Mutating a minibinder against a Pseudonocardia YceI family protein

The target is a YceI family protein from Pseudonocardia.

Target sequence: MTTTTAAPVRSLGLPTGRWVVDARRSHLGVAVRIGGLATVRGRFTDVRGHVDVAAEPERSAVVAEIRTGSLTSGSPRWDRILTAAGLVDAAAHPVLTYRSTALRALPTPGRWRLDGVLTTRRGAERLTFALAGPTAGADGRAGFRARAKLPAVVAAQLLARRDAELLLGPDLALDLQVEVAKPGDSPR

Starting binder: SSSDYTDEELEDMFDNEDEFFDDDDFDIKGVAKKFKKLLKKLKKGGADSKKIKAVERFLNALEDEAN

Predicted structure:
């Protein structure tokens, strides 16, 4: 139990409560090698979610929902190539959900292990992030950096057309910069 | 594995140079040339037909956008 006798209840350097993801200020980056010959980078641009900051930091939780059709490389030509190759099948897997199951401090201050489950219509897989933060953002916002590697075959089973997984590998790399704001506390 | 990390491995995700997000060549024609060579190699080496088909699909998409 944390004490509140001398100061406001804070955890992770933030007020406790629900902090909402600001998709416009966030970058949900993904990279994968194709055929062992080319690295393709993209990002998901449509995310909704929140971080529930608990009085005990390790009881804090993350939920996020991503529209898979928002994946873009930033190049319309490359996006058409990736779609035609079947690397993302948004019709079959329109939503990707992440729900954390545990948060634990790493030895370096401000770094954390975030465990959770990544879910689509086709299944669920455990995914652990290396998490850093929070860092101060503009207007009372907070930022987090998160990194993970997901075996490309697993990512394909969750997101791709059935036969596209043979192109990918070995890992899909995730590099996320996430900004959150507490509703009612941040001017817009 | 996506969940079998030690603390040191997780720390290393931030401490190492960001090599897996290096700048990449978006030259569609250059990538297509590389995949033509790969496809020939796979066919000559008797690779699995599903892998050959997947590479062919990607190469066809590259060539459609290159021309």
């Amino acid at each position: 139990m944390t004490t509140t006798t001398a100061a406001p209840v804070r955890s992770l350097g933030l007020p406790t409560g629900r902090w909402v993801v600001d998709a416009r200020r966030s970058h949900l980056g993904v990279a994968v090698r194709i055929g062992g010959l080319a690295t393709v980078r993209g990002r998901f641009t449509d995310v909704r979610g929140h971080v529930d900051v608990a009085a005990e930091p390790e009881r804090s939780a993350v939920v996020a929902e991503i529209r898979t059709g928002s994946l873009t490389s930033g190049s319309p030509r490359w996006d058409r190539i990736l779609t035609a190759a079947g690397l993302v099948d948004a019709a079959a897997h329109p939503v990707l959900t992440y729900r954390s199951t545990a948060l634990r401090a790493l030895p370096t201050p401000g770094r954390w292990r975030l465990d959770g489950v990544l879910t689509t219509r086709r299944g669920a897989e455990r995914l652990t992030f290396a998490l850093a933060g929070p860092t101060a953002g503009a207007d009372g916002r907070a930022g987090f950096r998160a990194r993970a590697k997901l075996p490309a075959v697993v990512a394909a089973q969750l997101l791709a057309r059935r036969d596209a997984e043979l192109l990918l590998g070995p890992d899909l790399a995730l590099d996320l910069q996430v900004e959150v704001a507490k509703p009612g506390d941040s001017p817009r | 594995s996506s969940s079998d990390y030690t603390d040191e491995e997780l720390e290393d995700m931030f401490d190492n140079e960001d090599e897996f997000f290096d700048d990449d060549d978006f030259d569609i024609k250059g990538v297509a040339k590389k995949f033509k060579k790969l496809l020939k190699k796979l066919k000559k080496g008797g690779a699995d037909s599903k892998k050959i088909k997947a590479v062919e699909r990607f190469l066809n998409a590259l060539e459609d956008e290159a021309n």

All structures and effects on binding described here came from computational prediction, not from experiments.

1. The first round paired the binder mutations F26I and E65M. Loop residue F26 had rested against target W78, while E65, in helix 3, formed salt bridges with target R77 and R80. Predicted affinity decreased, so the starting design remained the current lead. I26 kept only a backbone hydrogen bond to W78, and M65 lay against R80 and I81 without pairing charges. Either loss could have been responsible.

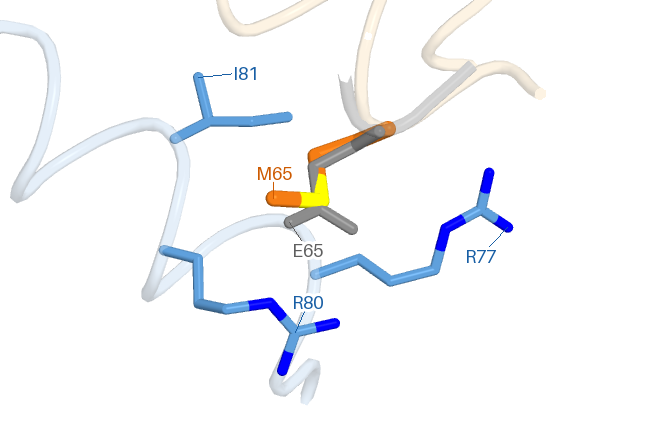
E65M beside target R77, R80 and I81, with the old side chain gray, the new one orange and target residues blue. Dashes in these pictures mark polar contacts in a single prediction; some don't hold up in repeat predictions, and the text doesn't count them.

2. Next came S2D and D7N. Near the binder's N-terminus, S2 had hydrogen-bonded to the target backbone at R126 and T128, and D7, in helix 1, paired with target R104. The combination was predicted to be neutral. D2 made no lasting contact and N7 lost the salt bridge, though binder D4 found target R126. The original interactions were apparently dispensable or replaceable.

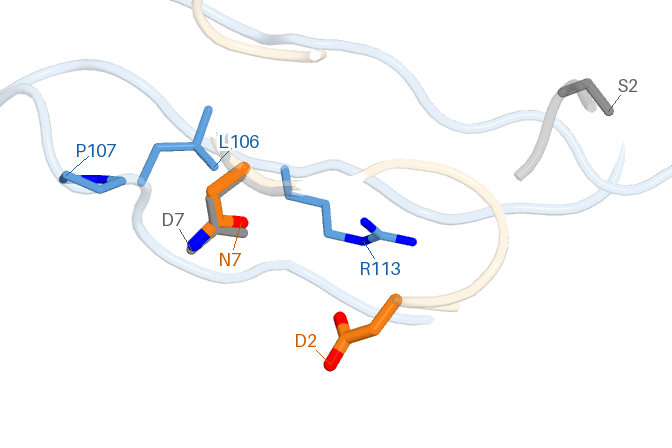
S2D and D7N near target L106, P107 and R113, with the old binder superimposed on the new pose.

3. F21Y altered a loop residue that leaned on target R41, and V31I a helix 2 residue lying against target A38 and W78. Predicted affinity hardly moved. Y21 instead hydrogen-bonded to target R145 and D175, perhaps an even trade, while the slightly larger I31 kept valine's partners.

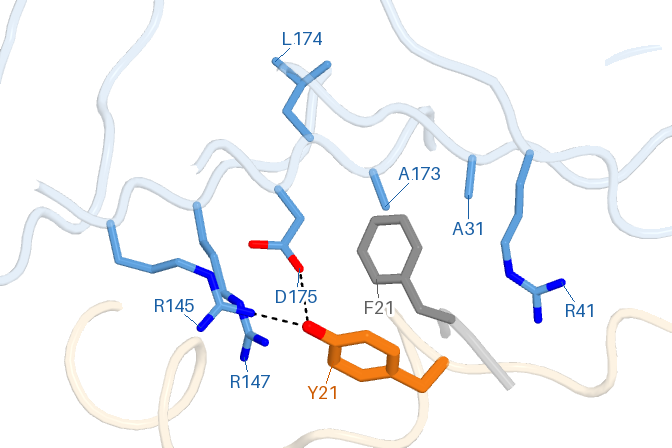
F21Y among target A31, R41, R145, R147, A173, L174 and D175.

4. D7W replaced the aspartate that touched target R104, L106 and P107, and F21R replaced the ring next to target R41. The computed effect was neutral. W7 touched only P107, and R21 made a backbone hydrogen bond to R41. Both positions seemed tolerant of very different chemistry.

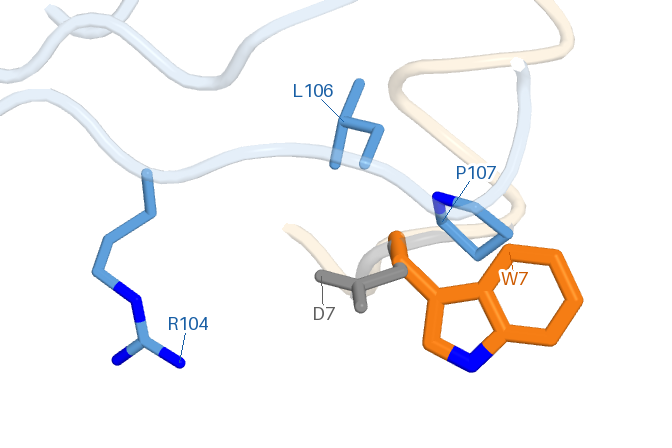
D7W with target R104, L106 and P107.

5. D7E lengthened the partner of target R104, while L62F enlarged a helix 3 residue seated on target W78 and I81. This pair was computed to be unfavorable. E7 lost the salt bridge, but so had the tolerated N7 and W7, which cast suspicion on F62. Its ring kept leucine's partners, yet binder I28 and F58 lost target I81 and binder V31 lost W78, suggesting that it crowded its neighbors.

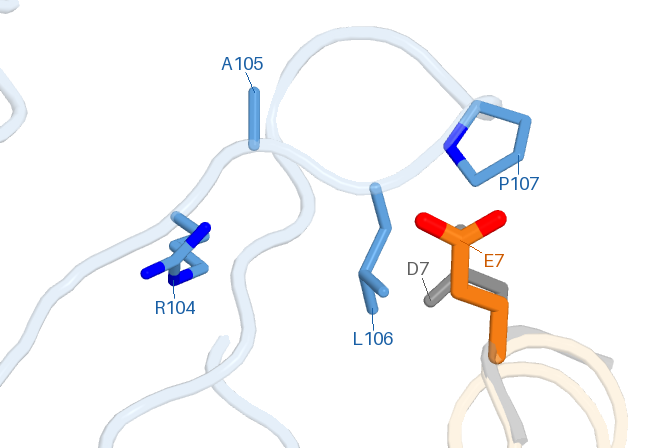
D7E alongside target R104, A105, L106 and P107.

6. This round combined F26R, at the loop residue on target W78, with L38Y, at a helix 2 residue on target L37. Predicted affinity increased, and the design became the current lead. R26 kept the backbone bond to W78 and reached target S73, hydrogen-bonding to its backbone, while Y38 stayed on L37. Binder D23 and D24 also gained contacts with target T39 and R41, respectively. Arginine's long, hydrogen-donating side chain may have anchored the loop, though it was not tested alone.

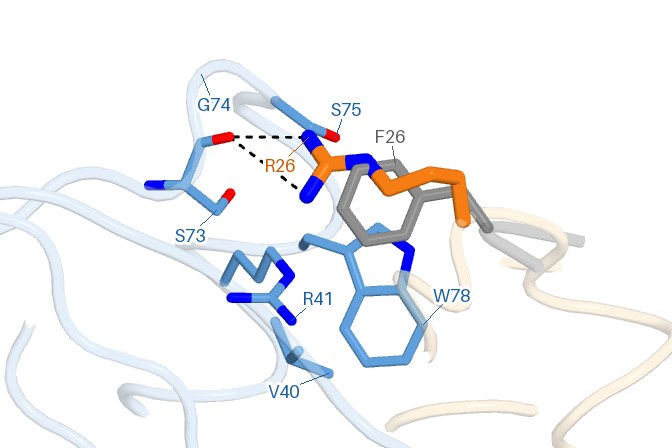
F26R with target V40, R41, S73, G74, S75 and W78.

7. V31W and L62Y put large aromatics where valine had touched target A38 and W78, and leucine W78 and I81. The result was predicted to be strongly deleterious. W31 additionally reached target I34 and V40, and Y62 kept the same partners, but binder D23, D24 and D25 lost contacts with target T39 and R41. Extra bulk around W78 probably displaced the loop.

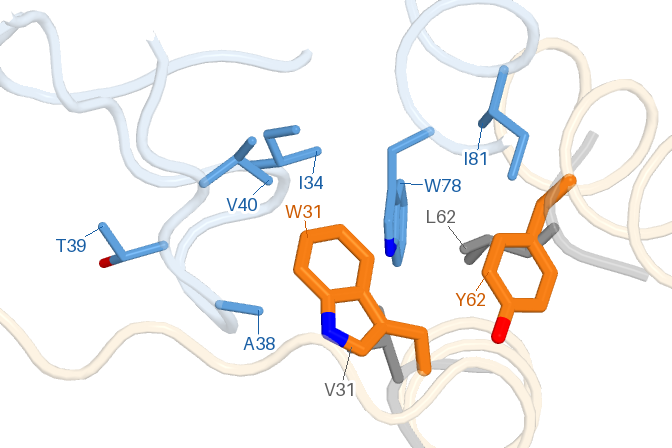
V31W and L62Y amid target I34, A38, T39, V40, W78 and I81.

8. F20E changed a loop residue nestled against target R147, A148, K149 and A173, and E65W changed the salt-bridge partner of target R80. Predicted affinity decreased. E20 left its site and only grazed target T39, while W65 lay on R80 and I81 with no charge to offer. Despite its basic residues, the F20 site probably suited a ring that could cover their aliphatic stems, although the two losses could not be separated.

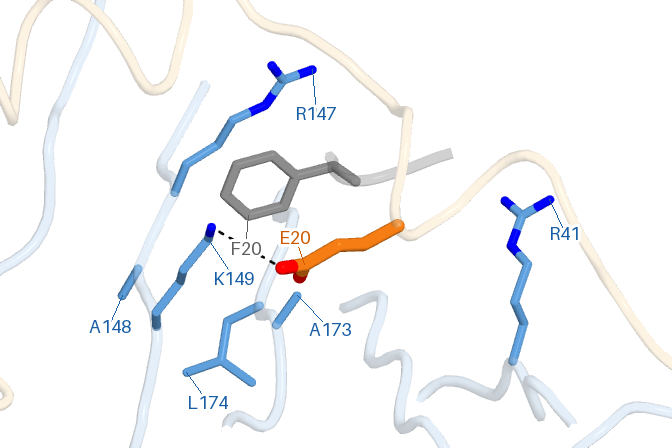
F20E near target R41, R147, A148, K149, A173 and L174.

9. D23E extended a loop residue touching target T39 and R41, and Y38L restored the original leucine against target L37. Together they were predicted to be neutral. E23 kept its backbone bond to R41 but left T39, and L38 still met L37. Unless the effects canceled, tyrosine mattered little, pointing to F26R as the useful mutation in round 6.

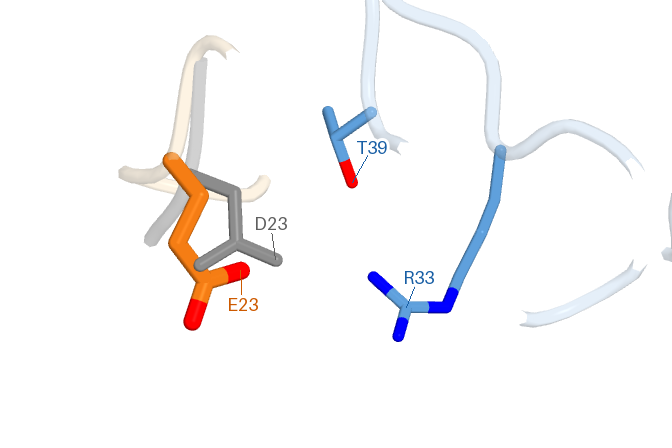
D23E next to target R33 and T39.

10. D24E and D27N both fell in the loop, where D24 had hydrogen-bonded to the backbone of target R41 and D27 had no persistent partner. Computed affinity stayed about level. E24 touched R41 without that bond, and N27 remained unengaged. Binder D22 picked up target R33, T39 and R41, so the acidic loop may have compensated by rearranging.

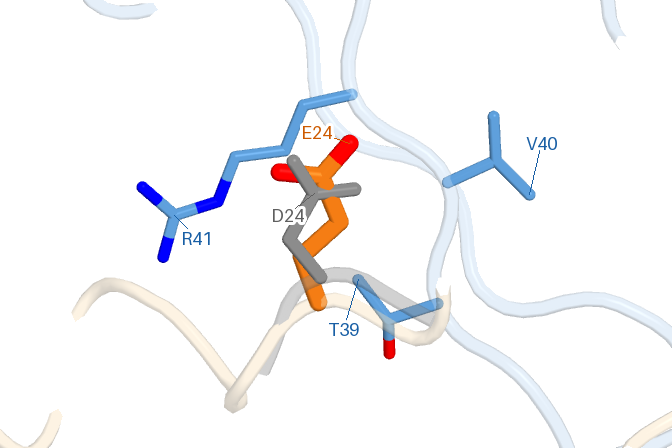
D24E beside target T39, V40 and R41.

11. E11D shortened a helix 1 residue that contacted target L106, T108 and R111, while A61M lengthened a helix 3 residue on target I81. The pair was computed to be neutral. D11 lost some packing but retained a hydrogen bond to T108 and the R111 salt bridge, possibly the parts that mattered. M61 reached target A84 and A85 instead of I81.

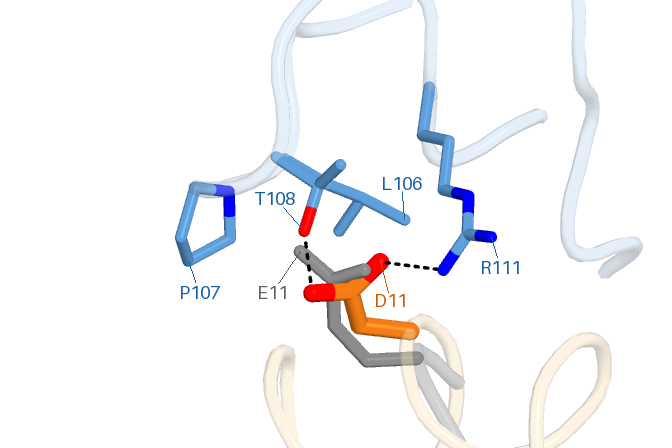
E11D with target L106, P107, T108 and R111.

12. In helix 1, L10F replaced a leucine lying on target L106, R113, T128 and A130. It came with K50R in helix 3, where lysine had only brushed target L166. Predicted affinity was essentially unchanged. F10 exchanged L106 for target F129, and R50 paired with target D163, but binder S2 lost its hydrogen bonds to the target. Gains and losses may have balanced.

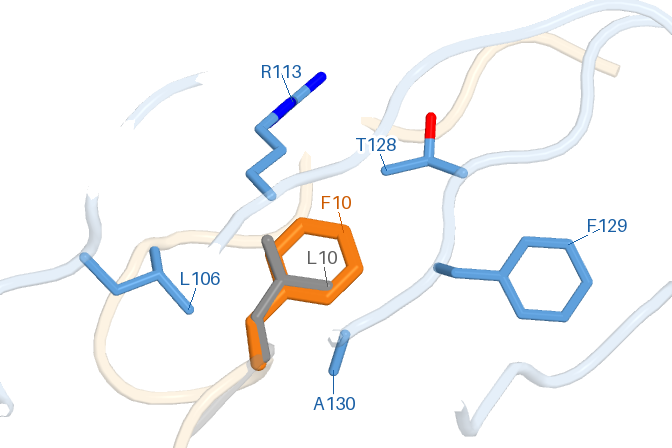
L10F against target L106, R113, T128, F129 and A130.

13. L10I changed the same leucine, on target L106, R113, T128 and A130, and D27L changed the unpartnered loop aspartate. This was predicted to be deleterious. I10 lost R113 and T128, binder Y5 came away from target T128 and K149, and L27 scarcely reached target W78. Beta-branched isoleucine plausibly lacked the reach of leucine or phenylalanine, though D27L may have contributed.

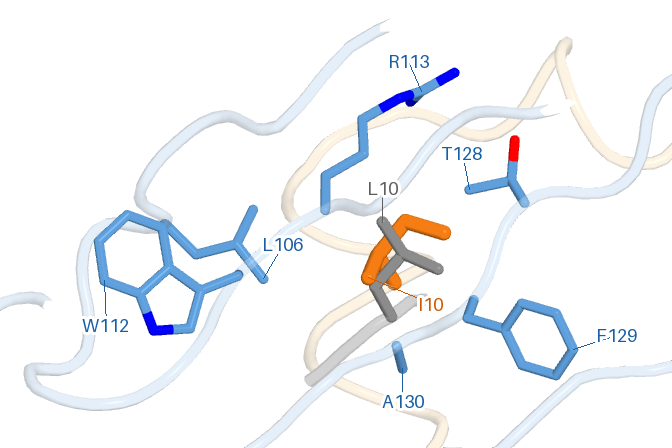
L10I near target L106, W112, R113, T128, F129 and A130.

14. D23E, at the loop residue on target T39 and R41, was now joined by A61L, at the alanine on target I81. The combination was computed to be favorable and became the current lead. L61 settled on target A84 and A85, E23 kept its backbone bond to R41, and binder F20 and F21 gained contacts with target R33, D175 and V30. Leucine likely suited the small, nonpolar alanines. However, M61 had reached them with no net gain, so leucine's shape or the loop adjustment may have been decisive.

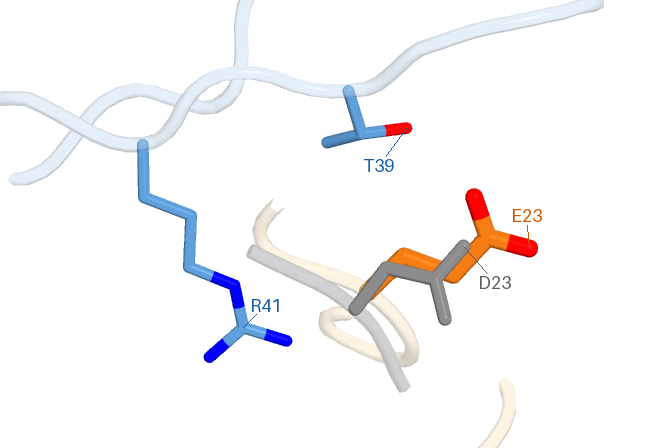
D23E by target T39 and R41.

15. F14L and F21K each removed a ring. F14, in helix 1, had covered target R111, A130, L131, A132, R145 and R147, and F21 touched target V30, A31, R41 and D175. The predicted effect was neutral. L14 preserved most of the packing, which apparently sufficed. K21 made only marginal contact, consistent with the earlier tolerance at this position.

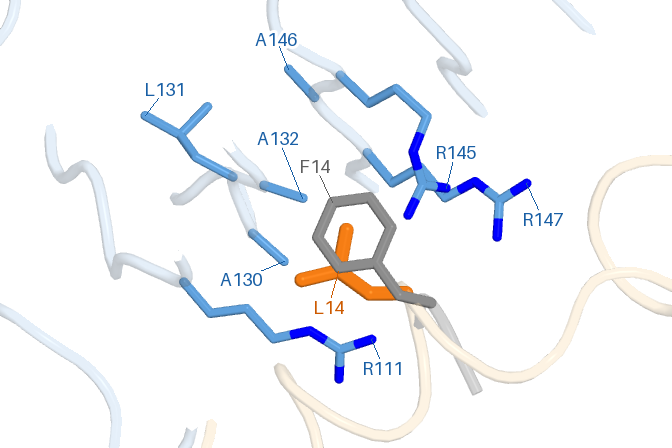
F14L with target R111, A130, L131, A132, R145, A146 and R147.

16. M13D replaced a helix 1 methionine resting on target A130, R147 and A148, while D25Y replaced a loop aspartate hydrogen-bonded to the backbone of target T39. Predicted affinity decreased sharply. D13 hardly touched R147, and binder F20 lost that residue too. Y25 gained contacts with target V40, R41 and S73 but gave up the T39 hydrogen bonds. Putting a short acid on a nonpolar patch was a likely cost, though disturbing the loop could also have mattered.

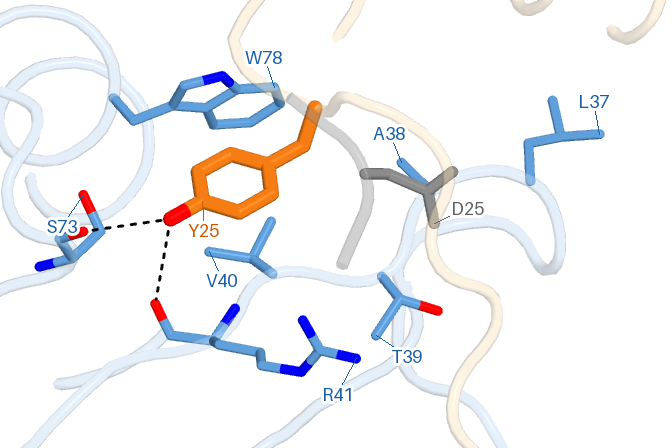
D25Y among target L37, A38, T39, V40, R41, S73 and W78.

17. E23Q and D25E altered the loop residues bonded to target R41 and to target T39 and W78, respectively. They were computed to be neutral. Q23 lost its R41 bond as binder D22 gained one. E25 lost the W78 bond but, unlike Y25, kept the backbone pairing with T39, which may have held the loop in place.

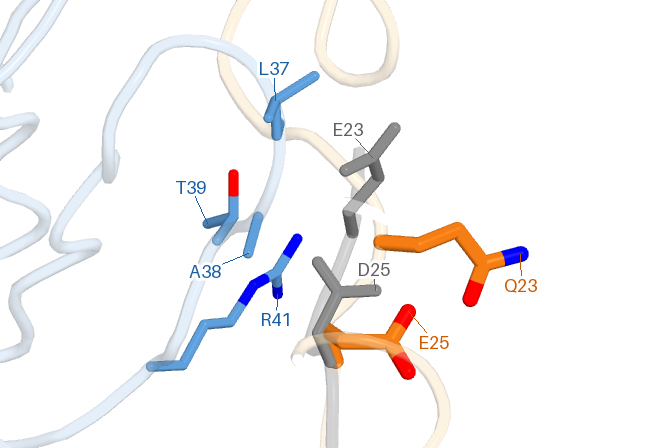
D25E and E23Q near target L37, A38, T39 and R41.

The best design was the lead from round 14, carrying D23E, F26R, L38Y and A61L. Its predicted affinity was far higher than the starting binder's, and its interface was modelled with confidence.

Final binder: SSSDYTDEELEDMFDNEDEFFDEDDRDIKGVAKKFKKYLKKLKKGGADSKKIKAVERFLNLLEDEAN

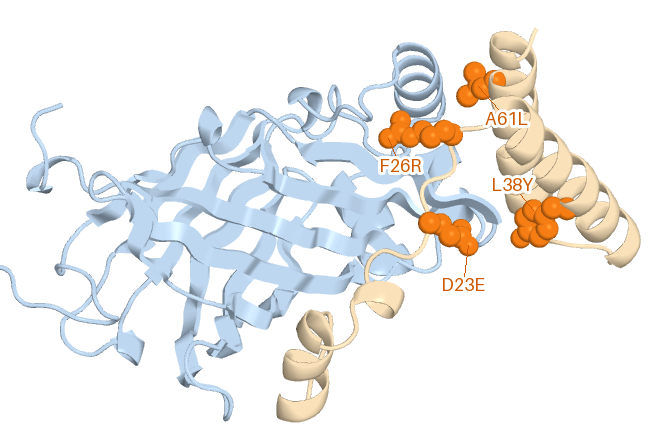
The final complex, with the target pale blue, the binder pale orange and side chains that differ from the start as orange spheres.

Because every mutation was tested in a pair, the preferences of single positions remain inferences. On the target strands around A130 and R147, the predictions favored nonpolar binder side chains: leucine or phenylalanine at 10 and 14, methionine at 13 and phenylalanine at 20. At the edge of that patch, either acid served at binder position 11 opposite target R111. Along target T39, R41 and S73, they favored a polar loop making backbone hydrogen bonds, with an acid at 25 and arginine at 26.

Around the target helix bearing W78 and I81, the predictions favored moderate aliphatic bulk, with valine or isoleucine at binder position 31 and leucine at 61 and 62, plus glutamate at 65 facing target R77 and R80. Binder I28, F35 and F58 also contributed nonpolar contacts but were never varied, while positions 2 and 21 appeared permissive. The mutations to avoid, judging by the designs computed to be unfavorable, were aromatics at 62, tryptophan at 31, tyrosine at 25, isoleucine at 10, acids at 13 or 20, and loss of the charge at 65.